# A nanobody against ribosomal protein uS15

The binder covers a largely helical surface of small ribosomal subunit protein uS15 from Dehalococcoides mccartyi, along with the loop at its C-terminal end. Hydrophobic patches lie here among polar side chains and several arginines.

Target sequence: MDKQEKSLIINEFKKSENDTGSTEVQVALLTARIHQLTTHMIANKHDFHTKRSLLTLVGRRRRLLSYMRNNNGAGYQELIANLGLRK

Starting nanobody (VHH): QLQLQESGPGLVKPSETLSLTCTVSGGSISGGNYTWGWIRQPPGKGLEWIGHIYVKGFTSYNPSLENRVTISVDTSKNQFSLKLSSVTAADTAVYYCARASDSVDGPDIYDYRGQGTLVTVSS

A model of the two together, with the target as the first chain:
């Protein structure tokens, strides 16, 4: 993921002008990366290295989402809706 | 039954813009939490992801194409589209539109895909 794509995601999900690391931003960046690896997996079904990376990112995103759900349920619901994540 | 149908010119001249539309029927593009994407398969090669869009405007593009690609949604027509500028013969491929879902537990990749449309770049 290049700097321009990362910046667009940060700007879309930041909670304030200087927010580059909030839970929402981190989940959005992970989601973009997961989608990139998912598409790579379509073309390279037996790429074990990429599959392992994908599962690692999914696990990290799941943990951040679980933290958010437990501590800010309304924000969690809004974030998963904005990112198109099914419960 | 949800169906995706690609449409657009089958022949595009070099340096011009390739423009394709995917029409969604049997379901709403704005309903649910789905992403809508484009993939292509050049002759004799594997599938290549082009990009996708969430209907609320978030896009993600293949880094190798991102300076030439735009994906957009027209919810009033239940369509999404691809524009790829400055094409060369290397952009000749079968182009597919597709839907993907994602969940808190991970992605369900391209659960629906169109039949594909060949686009040839030639003078």
């Amino acid at each position: 993921m290049d700097k321009q794509e990362k910046s667009l995601i940060i700007n879309e999900f930041k909670k304030s002008e200087n927010d580059t690391g909030s839970t929402e931003v981190q989940v959005a960046l992970l989601t973009a990366r997961i989608h990139q690896l998912t598409t790579h997996m379509i073309a390279n079904k037996h790429d074990f290295h990429t599959k392992r990376s994908l599962l690692t990112l999914v696990g990290r995103r799941r943990r951040l989402l679980s933290y958010m759900r437990n501590n800010n349920g309304a924000g969690y619901q809004e974030l998963i809706a904005n990112l198109g994540l099914r419960k | 039954q949800l169906q995706l149908q690609e449409s657009g010119p089958g022949l595009v001249k070099p340096s011009e813009t390739l423009s394709l539309t995917c029409t969604v029927s049997g379901g709403s593009i704005s309903g649910g939490n789905y992403t809508w994407g484009w993939i292509r398969q050049p002759p004799g090669k594997g599938l290549e992801w082009i990009g996708h869009i969430y209907v609320k405007g978030f896009t993600s593009y293949n880094p190798s194409l991102e300076n030439r690609v735009t994906i957009s949604v027209d919810t009033s027509k239940n369509q999404f589209s691809l524009k790829l500028s400055s094409v060369t013969a290397a952009d000749t491929a079968v182009y597919y539109c597709a839907r993907a879902s994602d969940s808190v537990d991970g992605p369900d990749i391209y659960d629906y895909r169109g039949q594909g449309t060949l686009v040839t770049v030639s003078s």

All structures and binding changes come from a computational model that evaluates predicted interfaces, and none is measured. Numbering is sequential along each chain and follows no antibody scheme. Residues belong to the binder unless marked as the target's. Each design is compared with the parent, meaning the best design up to that point.

## CDR1, CDR2 and CDR3 across the helical face

The first design combines T35Q in CDR1 with Y54T in CDR2. In the parent, T35 only grazes target H35, and Y54 rests on target G84. For this variant, the predicted affinity improves greatly, and both mutations carry forward. Q35 lies against target H35 and hydrogen bonds to the backbone of target L83, while T54 bonds to the backbone of target N82. Nearby, N33 and Y34 gain hydrogen bonds to target L85 and R86. The polar side chains probably suit the backbone exposed where the helix ends, though neither can be credited alone.

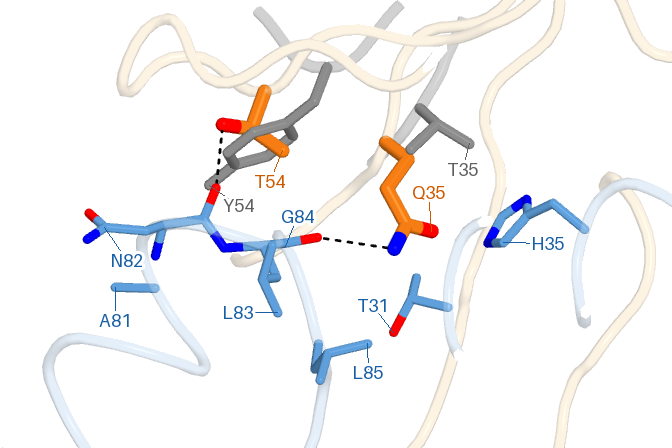
T35Q and Y54T near target H35, N82, L83 and G84, with old side chains gray, new ones orange and target residues blue. Throughout, dashed lines are the polar contacts of just the one model drawn; some don't hold up in repeat predictions, and the text doesn't count them.

P107F replaces a CDR3 proline that touches target I34. Carrying P107F, the binder is predicted to attach more firmly, and this design becomes the parent. F107 meets target V58, V104 gains contact with target I80, and the G106 backbone bonds to target R61. Reaching the hydrophobic surface around target V58 is a likely source of the gain.

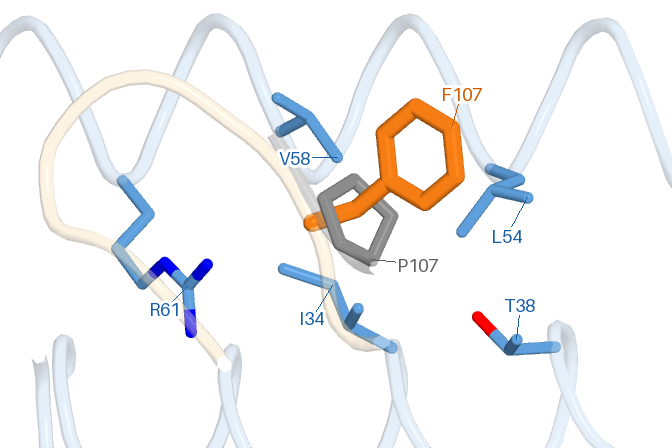
P107F among target I34, T38, L54, V58 and R61.

The next design pairs T54Y with S101W. T54 contacts target N82 and L83, while S101 scarcely reaches target R86. With these mutations, predicted binding is far down against the parent, and neither is kept. Y54 touches target N82 and G84 without the backbone hydrogen bond, W101 leans on target R86, and N33 loses its hold on the target's terminal loop. The lost polar contacts may explain the drop, but the bulky tryptophan could also contribute.

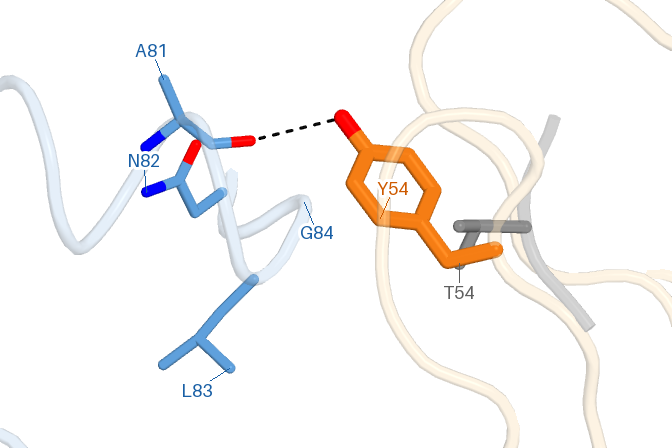
T54Y beside target A81, N82, L83 and G84, with the old binder laid onto the new pose.

S60L and D108P change residues that only brush target A32 and T38, respectively. The modelled interaction benefits, and both mutations join the parent. L60 settles against target F13, A28 and T31, and P108 against target I34, H35 and T38. T59 also gains a hydrogen bond to target E12, although D102 loses one to target H35. Both new side chains plausibly bury surface that was poorly covered, but their shares cannot be separated.

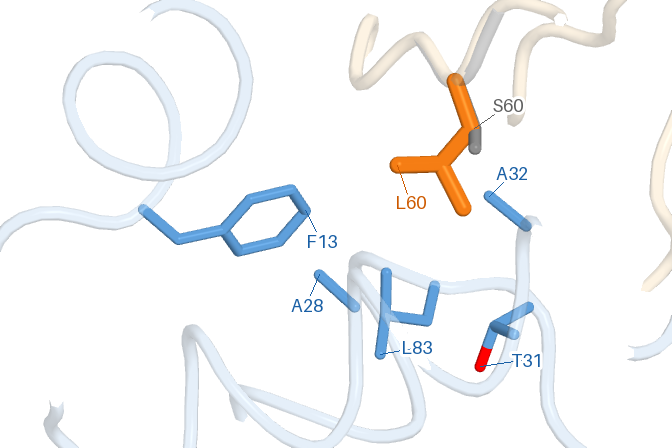
S60L near target F13, A28, T31 and A32, with the old binder laid onto the new pose.

## Around target R61 and the C-terminal segment

G106L adds a side chain where glycine bonds to target R61 through its backbone. Swap in G106L and the binder is expected to bind much like the parent, so glycine stays. Leucine keeps the same bond and makes no contact of its own beyond it, which may be why the bulk matters little.

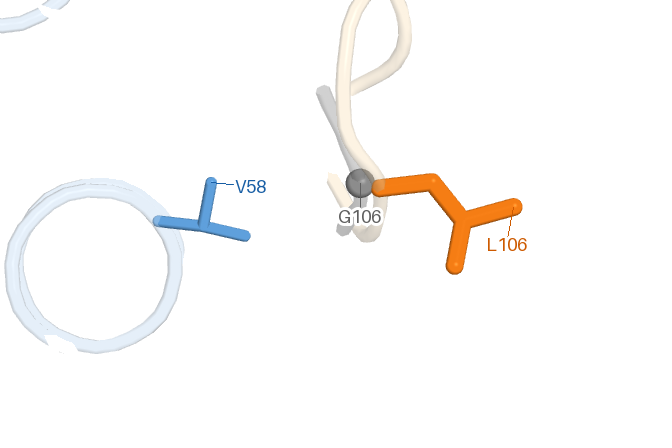
G106L beside target V58.

Y34D replaces a CDR1 ring lying against target R86. For this variant, the computed affinity holds steady, and the parent is unchanged. D34 forms a salt bridge with target R86, but the binder's R99 now sits near that same positive charge. The new attraction may just offset this repulsion and the lost ring contact.

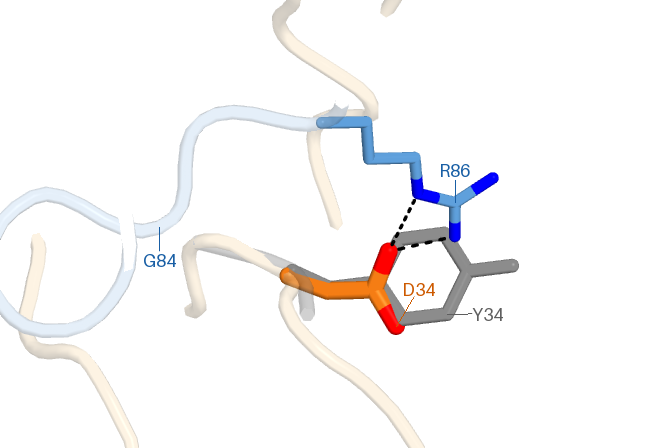
Y34D near target G84 and R86.

N33H comes with F58L. N33 touches target G84 and bonds to the backbone of target L85, while F58 contacts target F13 and N82. Carrying both, the binder is predicted to attach about as firmly as the parent, and neither is adopted. H33 has little contact with the loop, L58 meets target N82 and L83, and T59 loses a bond to target E12. The lost contacts appear dispensable here.

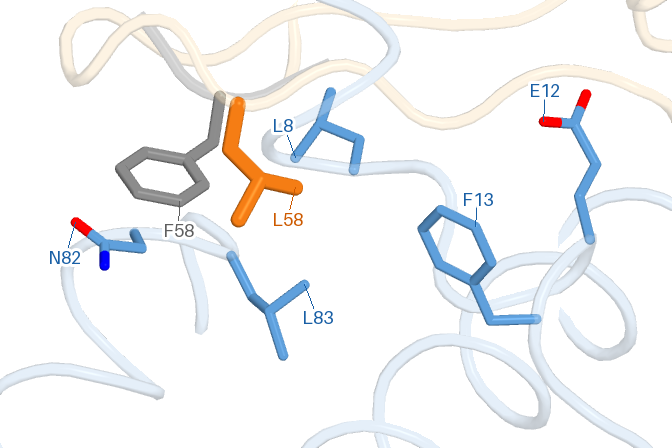
F58L among target L8, E12, F13, N82 and L83.

F58T alone removes that same ring from target F13 and N82. Predicted binding is flat against the parent, which keeps F58. Threonine still touches both residues and adds a hydrogen bond to the backbone of target N82, perhaps making up for its smaller surface.

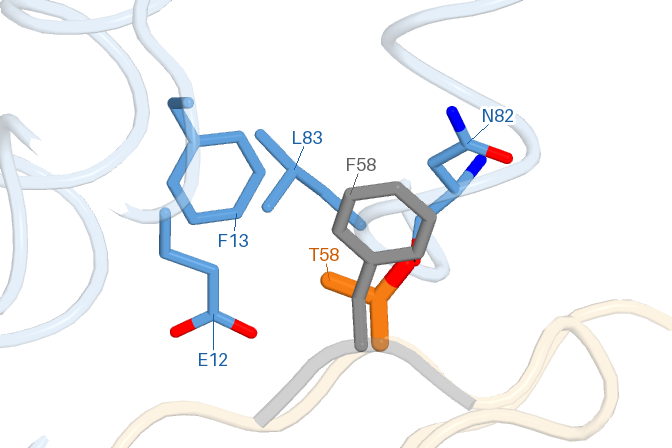
F58T beside target E12, F13, N82 and L83.

## CDR3 along the central helices

F107P and Y110F alter two aromatic residues. F107 covers target L54 and V58, while Y110 hydrogen bonds to target H35 and T39 and also contacts target T38 and I42. The modelled interaction is essentially unaffected, and the parent stands. P107 now reaches target L54, L55 and V58, and F110 lies over target T38, T39 and I42. Proline seems able to serve the hydrophobic patch in this background, which includes P108, and the tyrosine hydroxyl appears unnecessary.

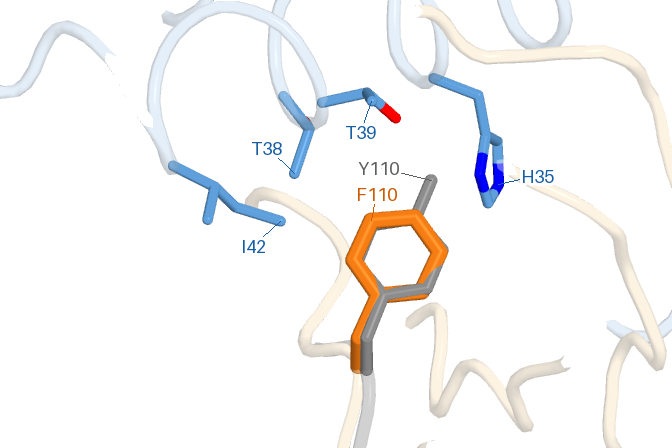
Y110F against target H35, T38, T39 and I42.

S101Q and P108N change a serine at the fringe of target R86 and a proline against target I34, H35 and T38. Swap them in and predicted binding ends up about the same, so neither is retained. Q101 still hardly engages the target. N108 hydrogen bonds to target H35 and T38, while Y110 loses contact with target H35, suggesting a roughly even exchange.

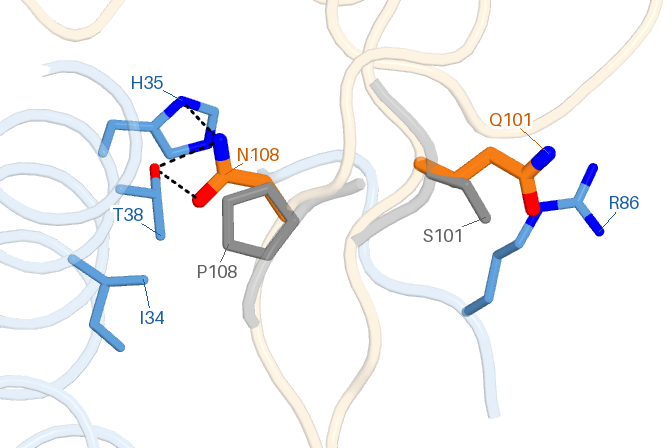
P108N and S101Q with target I34, H35, T38 and R86.

D102L is combined with Y110F. D102 forms a salt bridge with target R61, touches target L85 and pairs backbone to backbone with target R86. Y110 bonds to target H35 and T39. For this variant, the predicted affinity declines sharply, and the parent is kept. L102 preserves the backbone pairing but cannot form the salt bridge, and F110 touches only target I42. Since Y110F is tolerated alongside F107P, loss of the charge is the likelier cause.

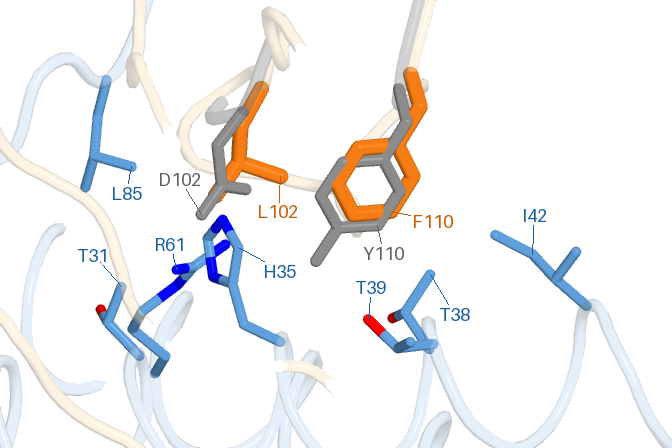
D102L and Y110F with target H35, T39, I42, R61 and L85.

Y110P removes the aromatic ring spanning target H35, T38 and I42, along with its hydrogen bonds. Carrying it, the binder is expected to attach less firmly, so tyrosine stays. Proline makes only glancing contact with target I42. Given that phenylalanine can be tolerated here, the ring's coverage probably matters more than its hydroxyl.

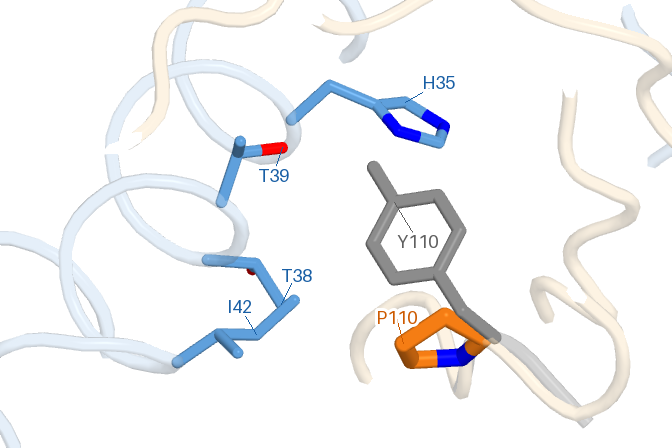
Y110P near target H35, T38, T39 and I42.

## Where the helices meet the terminal loop

L60S and D102L change the leucine against target F13, A28 and T31 and the aspartate paired with target R61. Computed binding is far down against the parent, and both are set aside. S60 only skims target E12 and A32, and L102 again touches the arginine without balancing its charge. Lost hydrophobic contact and the missing salt bridge may both contribute.

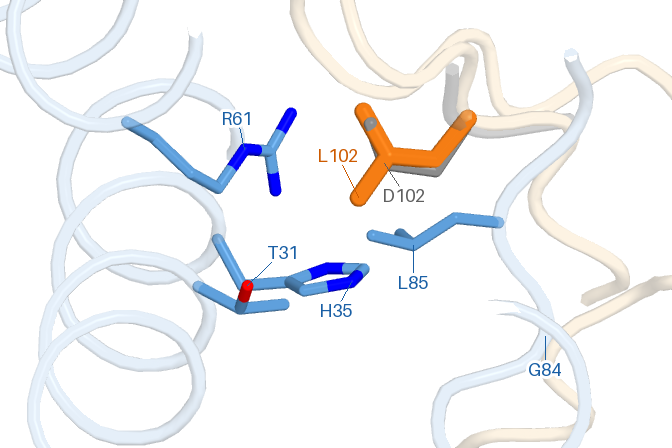
D102L among target T31, H35, R61, G84 and L85.

Q35Y and S103W introduce aromatic side chains. Q35 hydrogen bonds to target H35 and the backbone of target L83, while the S103 backbone bonds to target R61. The predicted interaction suffers greatly, and the parent remains. The variant cannot be placed reliably on the target, so its contacts offer no explanation. Crowding by either ring is only a possibility.

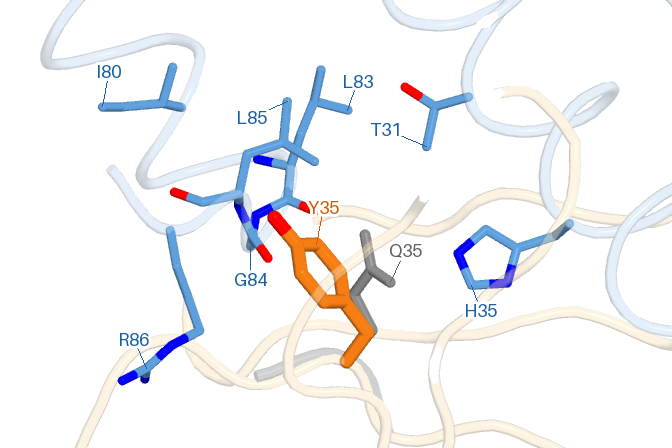
Q35Y near target H35, L83, G84 and L85, with the variant laid onto the earlier design's pose.

S103D and G106D put acids at two positions whose backbones bond to target R61. Swap them in and the binder is predicted to bind much like the parent, so neither carries forward. D103 keeps its backbone bond, whereas D106 is barely in reach of target V58 and R61. Neither forms a salt bridge, which suggests that negative charge needs precise placement to help.

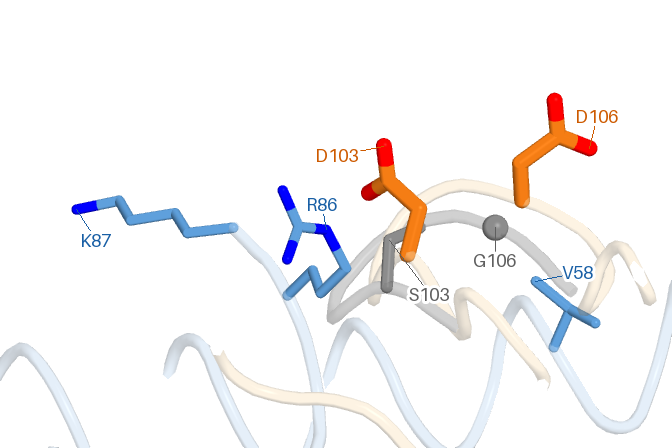
S103D and G106D with target V58, R86 and K87.

N33D accompanies D102I. N33 contacts target G84 and L85, and D102 pairs with target R61. For this variant, the computed affinity declines steeply, and neither mutation is kept. D33 loses the bond to the backbone of target L85, and I102 keeps its backbone pairing with target R86 but has no salt bridge. Every design lacking D102 fares much worse, which points to its charge, although each also carries a second mutation.

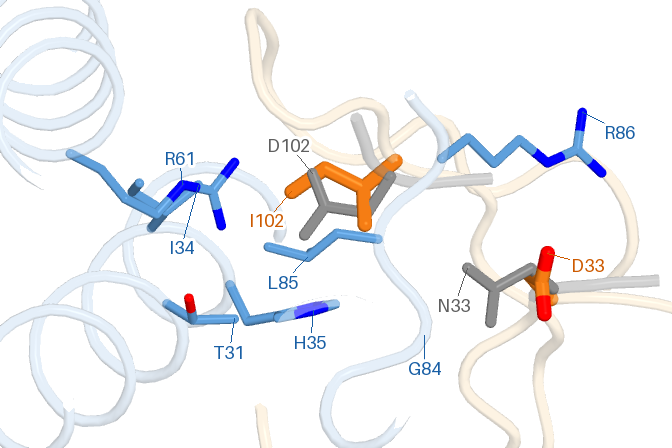
D102I and N33D near target H35, R61, G84, L85 and R86.

## The whole interface

The best design carries T35Q, Y54T, S60L, P107F and D108P. It is predicted to bind far better than the start, and its interface is modelled with confidence.

Final sequence: QLQLQESGPGLVKPSETLSLTCTVSGGSISGGNYQWGWIRQPPGKGLEWIGHITVKGFTLYNPSLENRVTISVDTSKNQFSLKLSSVTAADTAVYYCARASDSVDGFPIYDYRGQGTLVTVSS

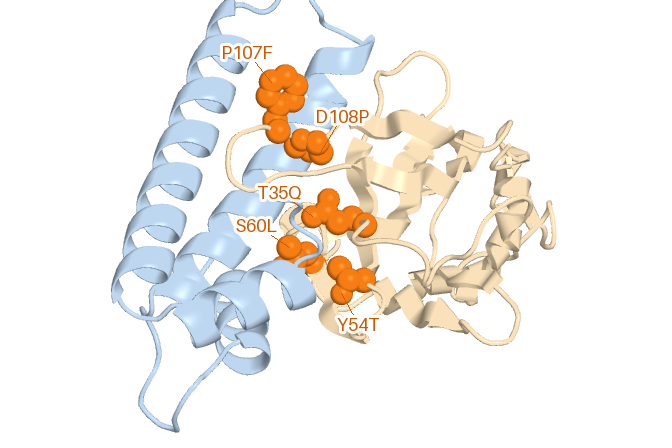
The final complex, with the target pale blue, the binder pale orange and side chains that differ from the start as orange spheres.

The predictions favor a CDR3 anchored by an aspartate at 102, paired with target R61, while the backbones of D102 and V104 bond to target R86. Further along, they favor a nonpolar residue at 107 that reaches target V58, a compact residue such as proline or asparagine at 108 against target H35 and T38, and an aromatic ring at 110 over target T38 and I42. In CDR1 and CDR2, on the evidence of paired mutations, they favor glutamine at 35 and threonine at 54 to bond with the backbone of target L83 and N82, and leucine at 60 to cover the patch around target F13.

The changes to avoid are a hydrophobic replacement for D102, proline at 110, and the bulky pairs T54Y with S101W and Q35Y with S103W. Positions 34, 58 and 106 tolerate the substitutions tried, and extra acids near the target's arginines bring no predicted gain.